Scientist: The target is the ATP-binding domain of DbpA, an Escherichia coli RNA helicase: LPAILAGKDVRVQAKTGSGKTAAFGLGLLQQIDASLFQTQALVLCPTRELADQVAGELRRLARFLPNTKILTLCGGQPFGMQRDSLQHAPHIIVATPGRLLDHLQKGTVSLDALNTLVMDEADRMLDMGFSDAIDDVIRFAPASRQTLLFSATWPEAIAAISGRVQRDPLAI

The starting design is an 80-residue minibinder: HHHHSSSSSEEREEAVAKFAEEVLEIFAEYRKHGHSHRHSQALNTAFLQVIIVLLSIEDEDNFEEKMEKALEPLRKIAAQ

The two are predicted to dock like this:
Amino acid sequence: LPAILAGKDVRVQAKTGSGKTAAFGLGLLQQIDASLFQTQALVLCPTRELADQVAGELRRLARFLPNTKILTLCGGQPFGMQRDSLQHAPHIIVATPGRLLDHLQKGTVSLDALNTLVMDEADRMLDMGFSDAIDDVIRFAPASRQTLLFSATWPEAIAAISGRVQRDPLAI
Amino acid sequence: HHHHSSSSSEEREEAVAKFAEEVLEIFAEYRKHGHSHRHSQALNTAFLQVIIVLLSIEDEDNFEEKMEKALEPLRKIAAQ
């Protein structure tokens, strides 16, 4: 089924190293309007290291697209530097939940134009205690968004998050 | 089988990026021809096959051959 192109929510049970970044990158990048200077895609990651890796892979994929700006927002980096980088909205944000929420609450990030949300390694985000931050981030995002959820394991807590943030998702 | 198993993490990432770039080029071209009124089931089915290969690429000795096969229908659609 062509769920990603149809805008349908998708849940994927996939292990690390399965090509998942290329998979969700194809999905979100084909929906970016580079002439619209607003954030249109958000990828939530459990760690700065994964966020940096994901952003690097997305930048490689996007080099054949017109001027697509990708920015990472993770803890362990100065807030003021990130705020300065955000003065011109990126098309894509790759972030850890806590630091992104801080920016949203302070108004340095807007998700009003978001069409795609990706939750990468959701089980690790749960293990690190990000469930509340994720719920808070979701409150800033449009209900009309497409939500892609990737997790290696599917305990009840992940199913519960899927139920709260997705609508009738296709399971892959 | 060191050669085909020499799909090191870096070589595999490069191959994945190369194939993904082709898919994005195909979609960019498709956008030029029919942005709102044509969305073929065949295009979406071909794209799903690419996604499936990407999600299941571990330990296959011929990942590149599998990806080339998955891309064939997409390339045919783009040529129309």

How does it sit?

Colleague: Structures and outcomes alike are computed rather than measured, so any gain, loss or lack of change in binding is a computational prediction. Two binder helices cover a largely hydrophobic surface. On the first, A20, V23 and L24 gather around target L26, while E21 and R31 make polar contacts. On the second, F47, I51, L54 and L55 lie across target I4, L26, A22 and A23.

Scientist: With that as the baseline, what about A20M with L55H? Binder A20 rests on target L26, and L55 on target V12 and A23.

Colleague: The calculation strongly disfavors the pair, and no reliable pose emerges. Methionine may crowd the first site, or histidine may be too polar for the second.

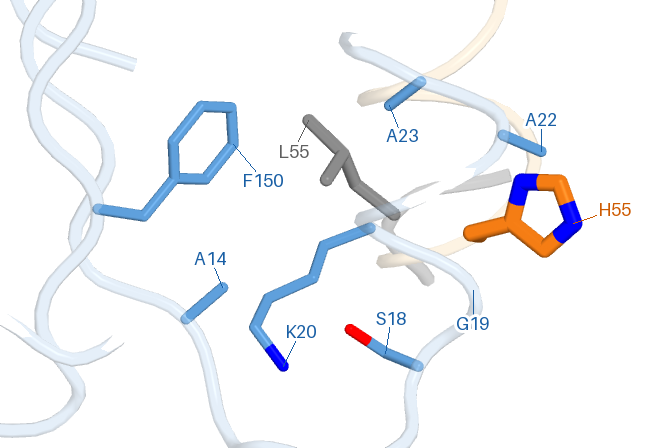
L55H near target A22, A23 and F150, with the old side chain gray, the new one orange and target residues blue. Here and below, any dashes link polar atoms that lie close in one sampled model; only those that persist from model to model count as bonds in the text.

Scientist: And S6P? That binder serine is in a loop, with no lasting target contact.

Colleague: Predicted affinity is essentially unchanged. Proline makes no lasting contact either, though binder N44 loses target P2 and binder F47 loses target I4. We keep the baseline.

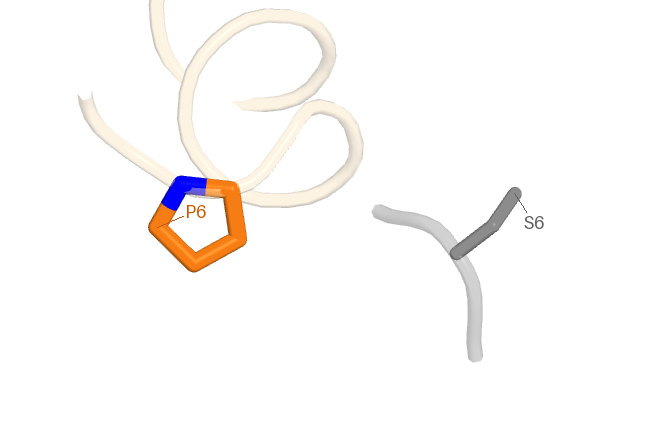
S6P, with the old binder laid onto the new pose and no target residue close enough to draw.

Scientist: Take A20I with S56L. The alanine touches target L26, while the serine has no regular partner.

Colleague: That is computed to be unfavorable, and the placement becomes uncertain. A branched side chain may fit poorly against target L26, but the leucine could also be responsible.

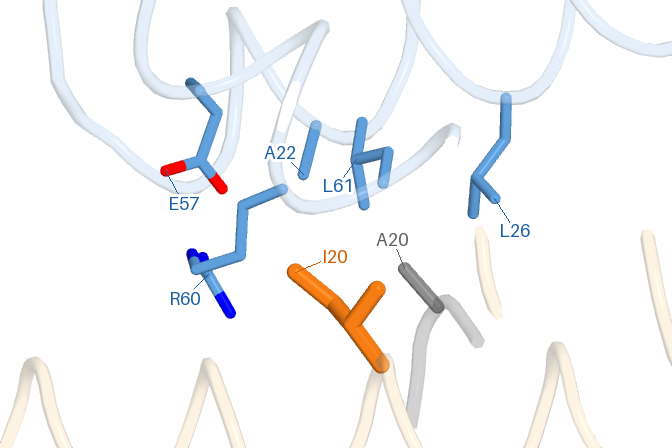
A20I near target A22, L26 and L61.

Scientist: What about F27I with S56Y? Binder F27 lies against target L5, and S56 is unengaged.

Colleague: The calculation has no real preference, so the baseline stays. I27 grazes target Q30, Y56 grazes target Q13, and binder E58 gains a hydrogen bond to target S18. The ring at 27 seems dispensable, unless the other edit compensates.

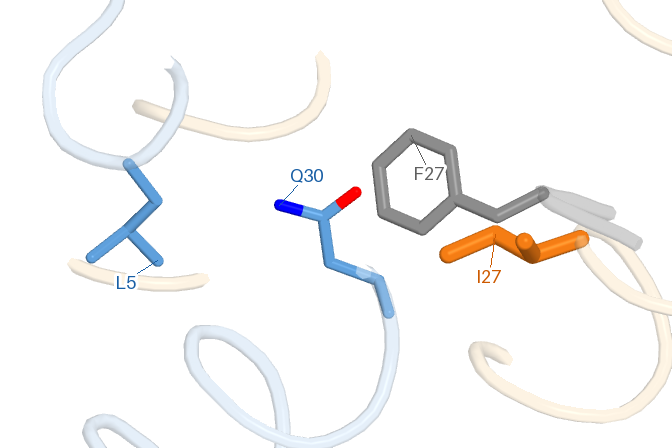
F27I near target L5 and Q30.

Scientist: Suppose we combine A20Y and L55Y, replacing the residues on target L26 and on target V12 and A23.

Colleague: Affinity is expected to drop sharply, with no dependable pose. Every design enlarging A20 so far loses its pose, which suggests limited room there, though each carries a second edit.

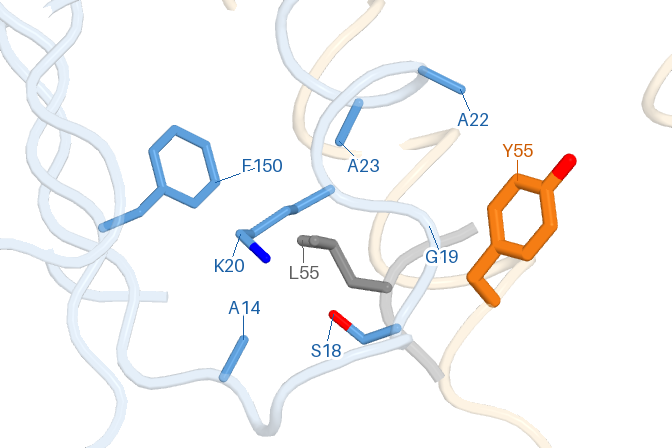
L55Y near target A22, A23 and F150.

Scientist: How about R31K with N44Y? The arginine lies against target Q30 and hydrogen-bonds to its backbone. The asparagine touches target P2 and L5.

Colleague: The calculation disfavors them and cannot place the binder with confidence. Lysine keeps the charge but lacks arginine's reach and hydrogen-bonding geometry, and tyrosine adds bulk. Either could matter.

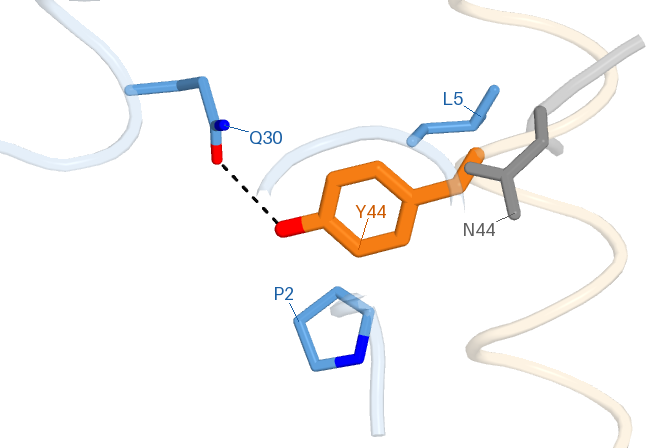
N44Y near target P2, L5 and Q30.

Scientist: And R31W alone, at that same contact with target Q30?

Colleague: It is expected to reduce affinity, again without a trustworthy pose. This isolates position 31, and suggests that a rigid ring cannot replace a flexible group that donates hydrogen bonds to the target backbone.

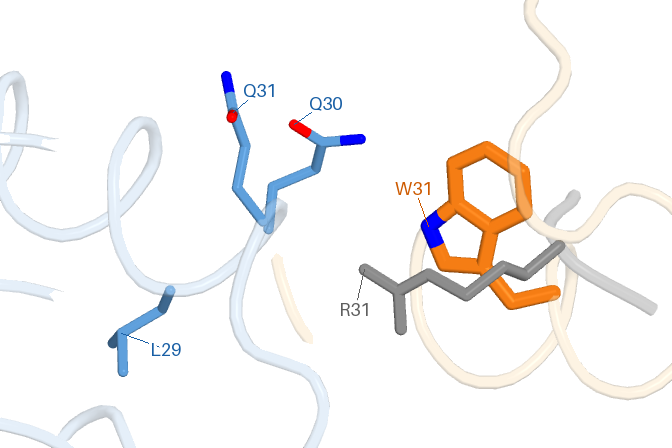
R31W near target L29, Q30 and Q31.

Scientist: What does L24S do? The leucine nestles among target L26, L29 and L61.

Colleague: It is computed to be about neutral, and isn't kept. Serine hydrogen-bonds to the backbone of target L61, binder E21 adds a salt bridge to target R60, and binder A28 reaches target F64. Those gains may offset the lost leucine packing and the contacts dropped by binder A20, R31 and I51.

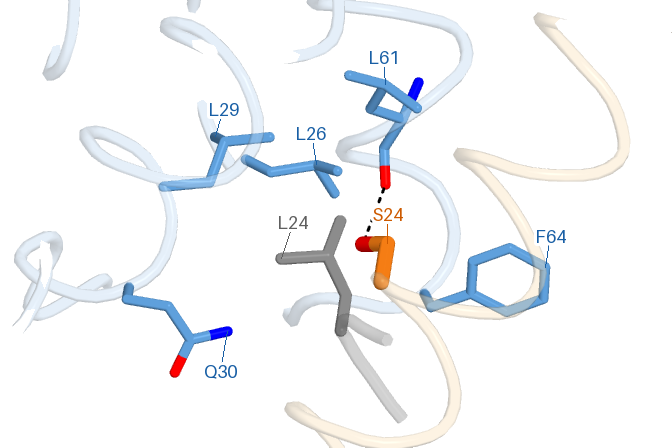
L24S near target L26, L29, L61 and F64.

Scientist: Consider E14K with L48S. Binder E14 has no stable target contact, and L48 leans on target L1.

Colleague: The calculation favors this design, and it becomes the baseline. K14 stays unengaged, while S48 sits against target L5 and hydrogen-bonds to its backbone. Binder F47 gains target Q30 and binder L55 gains target F150 and I172, although binder F27 leaves target L5. The smaller serine may let the helix settle differently, but the charge reversal could contribute too.

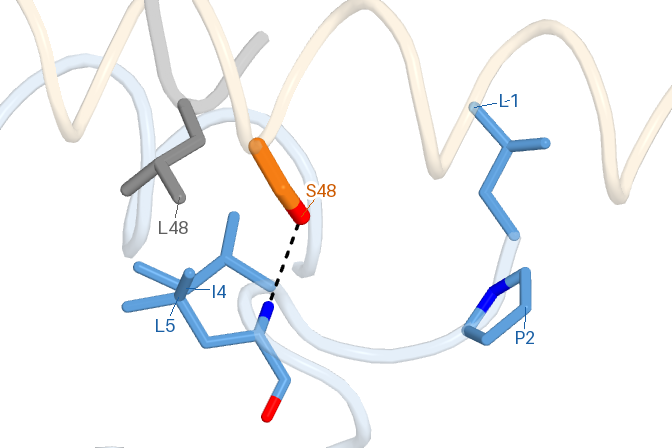
L48S near target L1, P2, I4 and L5.

Scientist: From there, what about S48T with L54K? The serine has that bond to target L5, and the leucine covers target A22 and A23.

Colleague: They are computed to be highly unfavorable, leaving no credible pose. Lysine puts a charge against two methyl groups that cannot stabilize it, a plausible cause. Threonine's added branch may also interfere.

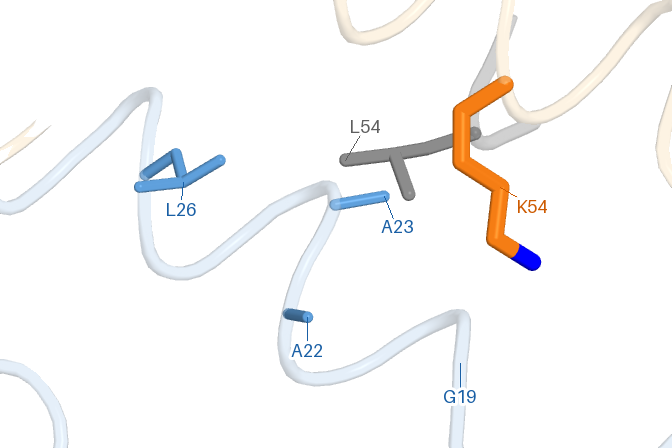
L54K near target G19, A22, A23 and L26.

Scientist: And F47V? The ring spans target I4, L26, G27 and Q30.

Colleague: That edit is disfavored by the calculation. Valine touches target L5 instead, and binder L54 picks up target G19. A short side chain probably cannot cover the broad patch that phenylalanine does.

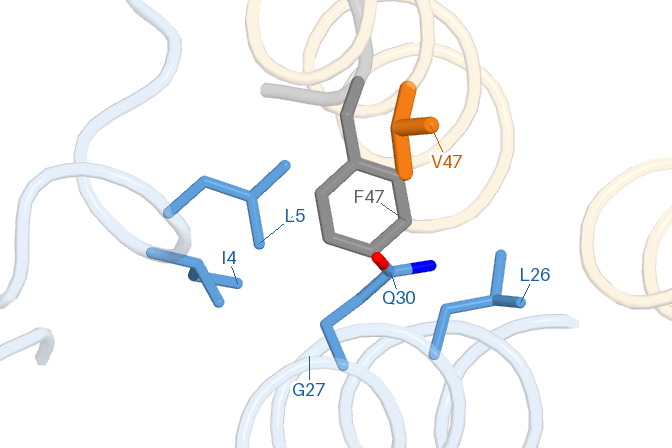
F47V near target I4, L5, L26, G27 and Q30.

Scientist: What about I51A, where the isoleucine meets target I4, A23 and L26?

Colleague: A large loss of affinity is expected, and the pose is no longer reliable. Alanine likely leaves a cavity in the middle of the hydrophobic interface.

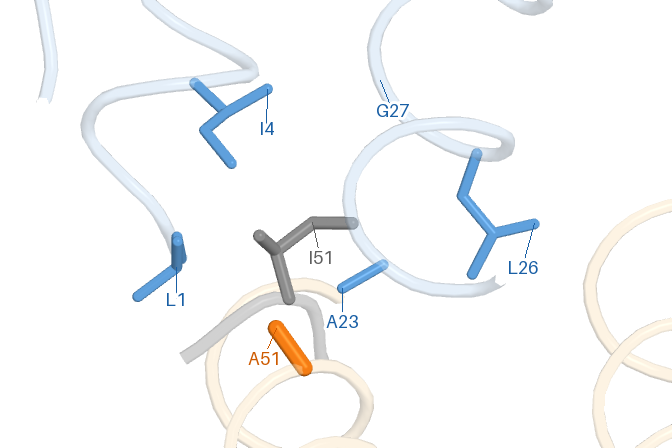
I51A near target I4, A23 and L26.

Scientist: Take E21R with L43R. The glutamate forms a salt bridge with target R63 and lies against target F64. The leucine just brushes target L1.

Colleague: The calculation strongly disfavors that combination. R21 keeps target F64 but loses the salt bridge, and R43 only skims target L5. Binder E25, I51 and L55 lose target F64, L26 and F150, respectively. Repulsion from target R63 is a likely factor, though the edits aren't separated.

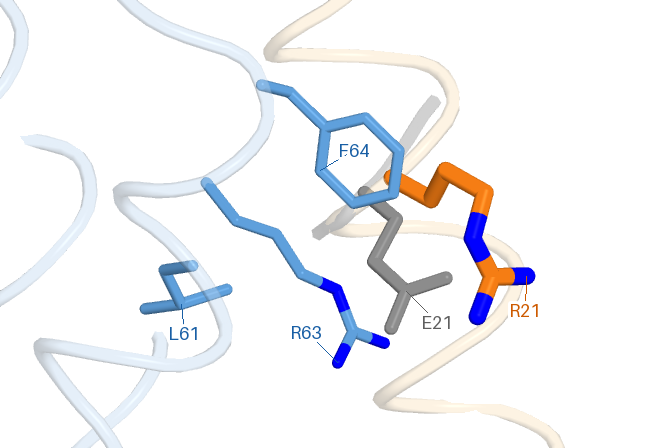
E21R near target L61, R63 and F64.

Scientist: And E13Y with I51K? Binder E13 grazes target S18, while I51 sits among target I4, A23 and L26.

Colleague: These are expected to reduce affinity greatly, and no convincing pose remains. Burying lysine's charge would be costly, which fits the need for hydrophobic bulk that I51A suggests. The tyrosine's share is unknown.

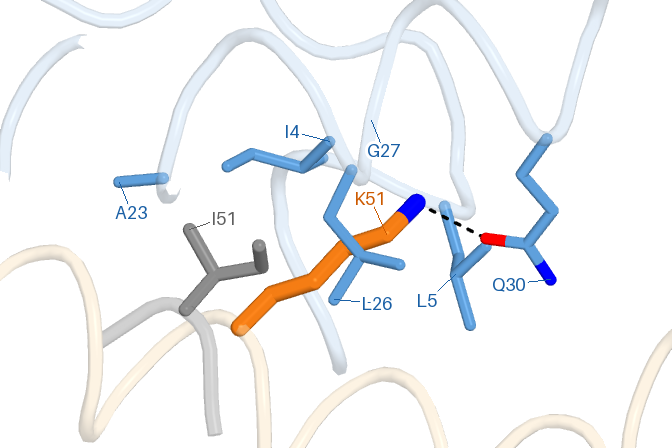
I51K near target I4, A23 and L26.

Scientist: What about S56I alone? The serine still has no regular target contact.

Colleague: It is computed to be unfavorable. Isoleucine finds no steady partner either, so the contacts don't explain the result.

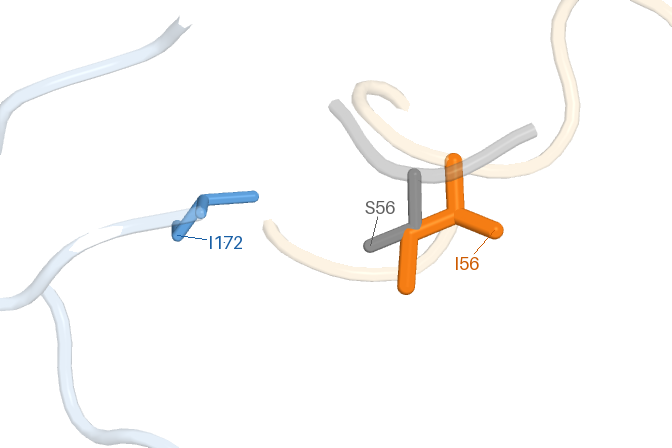
S56I near target I172.

Scientist: How does L24M fare? In this baseline, the leucine touches target L26 and L61.

Colleague: It is expected to enhance affinity, and joins the baseline. Methionine keeps both contacts and adds target L29, F64 and L65, while binder A28 also meets target F64. Its long, flexible chain probably fills this hydrophobic hollow better. Serine's neutral result suggests that filling the hollow is an opportunity rather than a requirement.

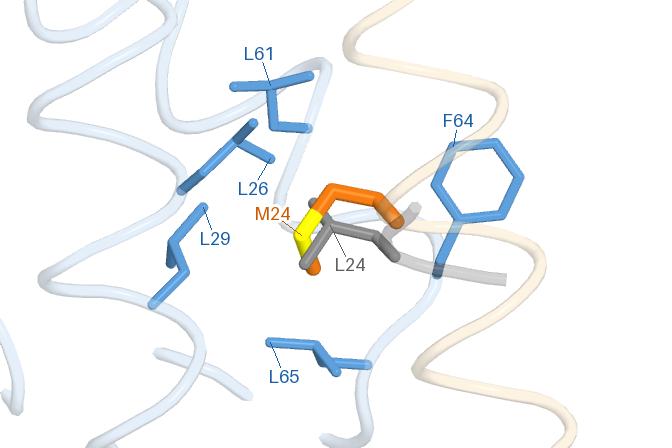
L24M near target L26, L29, L61, F64 and L65.

Scientist: And F27V? The phenylalanine now lies against target L1, Q30 and L65.

Colleague: The edit is favored by the calculation and carried forward. Valine only brushes target L1 and Q30, but binder Y30 gains target L1, binder F47 contacts target I4, and binder R31 hydrogen-bonds to the backbone of target L29. Removing the ring may let its neighbors settle in. The earlier isoleucine brings no predicted gain, but it is larger, paired with another edit and on a different baseline.

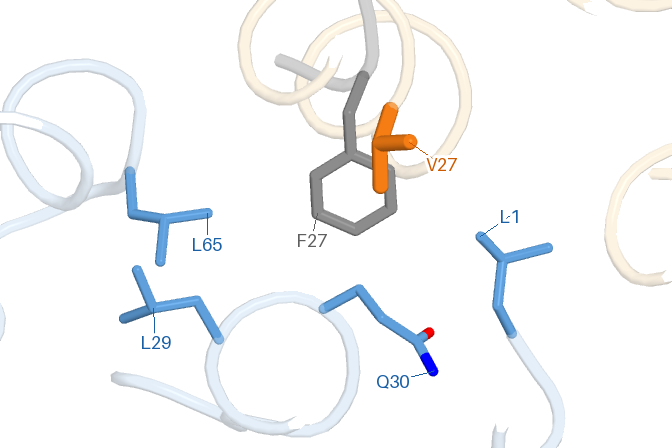
F27V near target L1, L29, Q30 and L65.

Scientist: What about L55Y with E58T? The leucine contacts target V12, A23, F150 and I172, and the loop glutamate grazes target K15.

Colleague: The pair is computed to be unfavorable. Y55 keeps those contacts and adds target I4, while T58 has no steady partner. Binder S48 gains target P2, but binder Y30 loses target L1, and binder R31 trades its backbone bonds to target L29 and I32 for a hydrogen bond to target Q30. Tyrosine can be accommodated here, but it may shift the binder, and removing a negative charge near a lysine may also hurt.

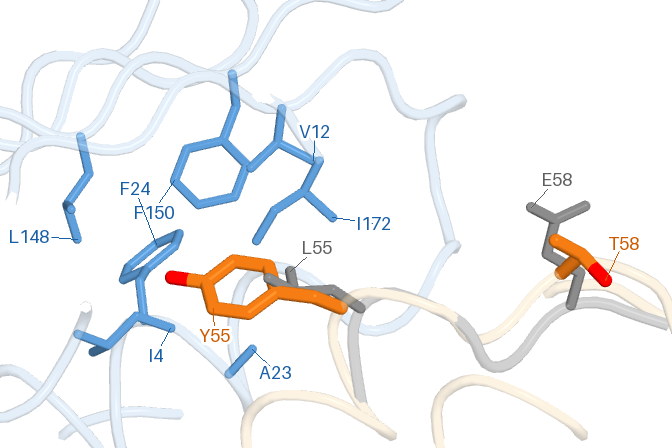
L55Y, from the design with E58T, near target I4, V12, A23, F150 and I172.

Scientist: Which design comes out best overall?

Colleague: The one carrying E14K, L24M, F27V and L48S. The calculation strongly favors it over the start, and its interface is confidently modelled. Its sequence is: HHHHSSSSSEEREKAVAKFAEEVMEIVAEYRKHGHSHRHSQALNTAFSQVIIVLLSIEDEDNFEEKMEKALEPLRKIAAQ

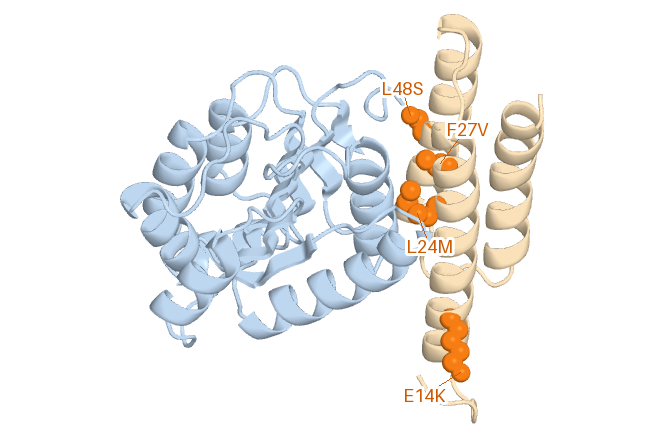
The final complex, with the target pale blue, the binder pale orange and side chains that differ from the start as orange spheres.

Scientist: So what does this target want from a binder?

Colleague: The predictions favor a hydrophobic center around target I4, A23 and L26, covered by a broad ring at binder 47 and a substantial aliphatic side chain at 51. Methionine at 24 suits the hollow by target L61, F64 and L65, and a small valine suits 27. Paired edits point, less certainly, to alanine at 20 and leucines at 54 and 55.

Around that center, they favor arginine at binder 31 and probably serine at 48, both hydrogen-bonding to the target backbone, with glutamate at 21 facing target R60 and R63. They argue against shrinking 47 or 51, or placing tryptophan at 31 or isoleucine at 56. More tentatively, they also argue against enlarging 20 and against positive charge at 21, 51 or 54.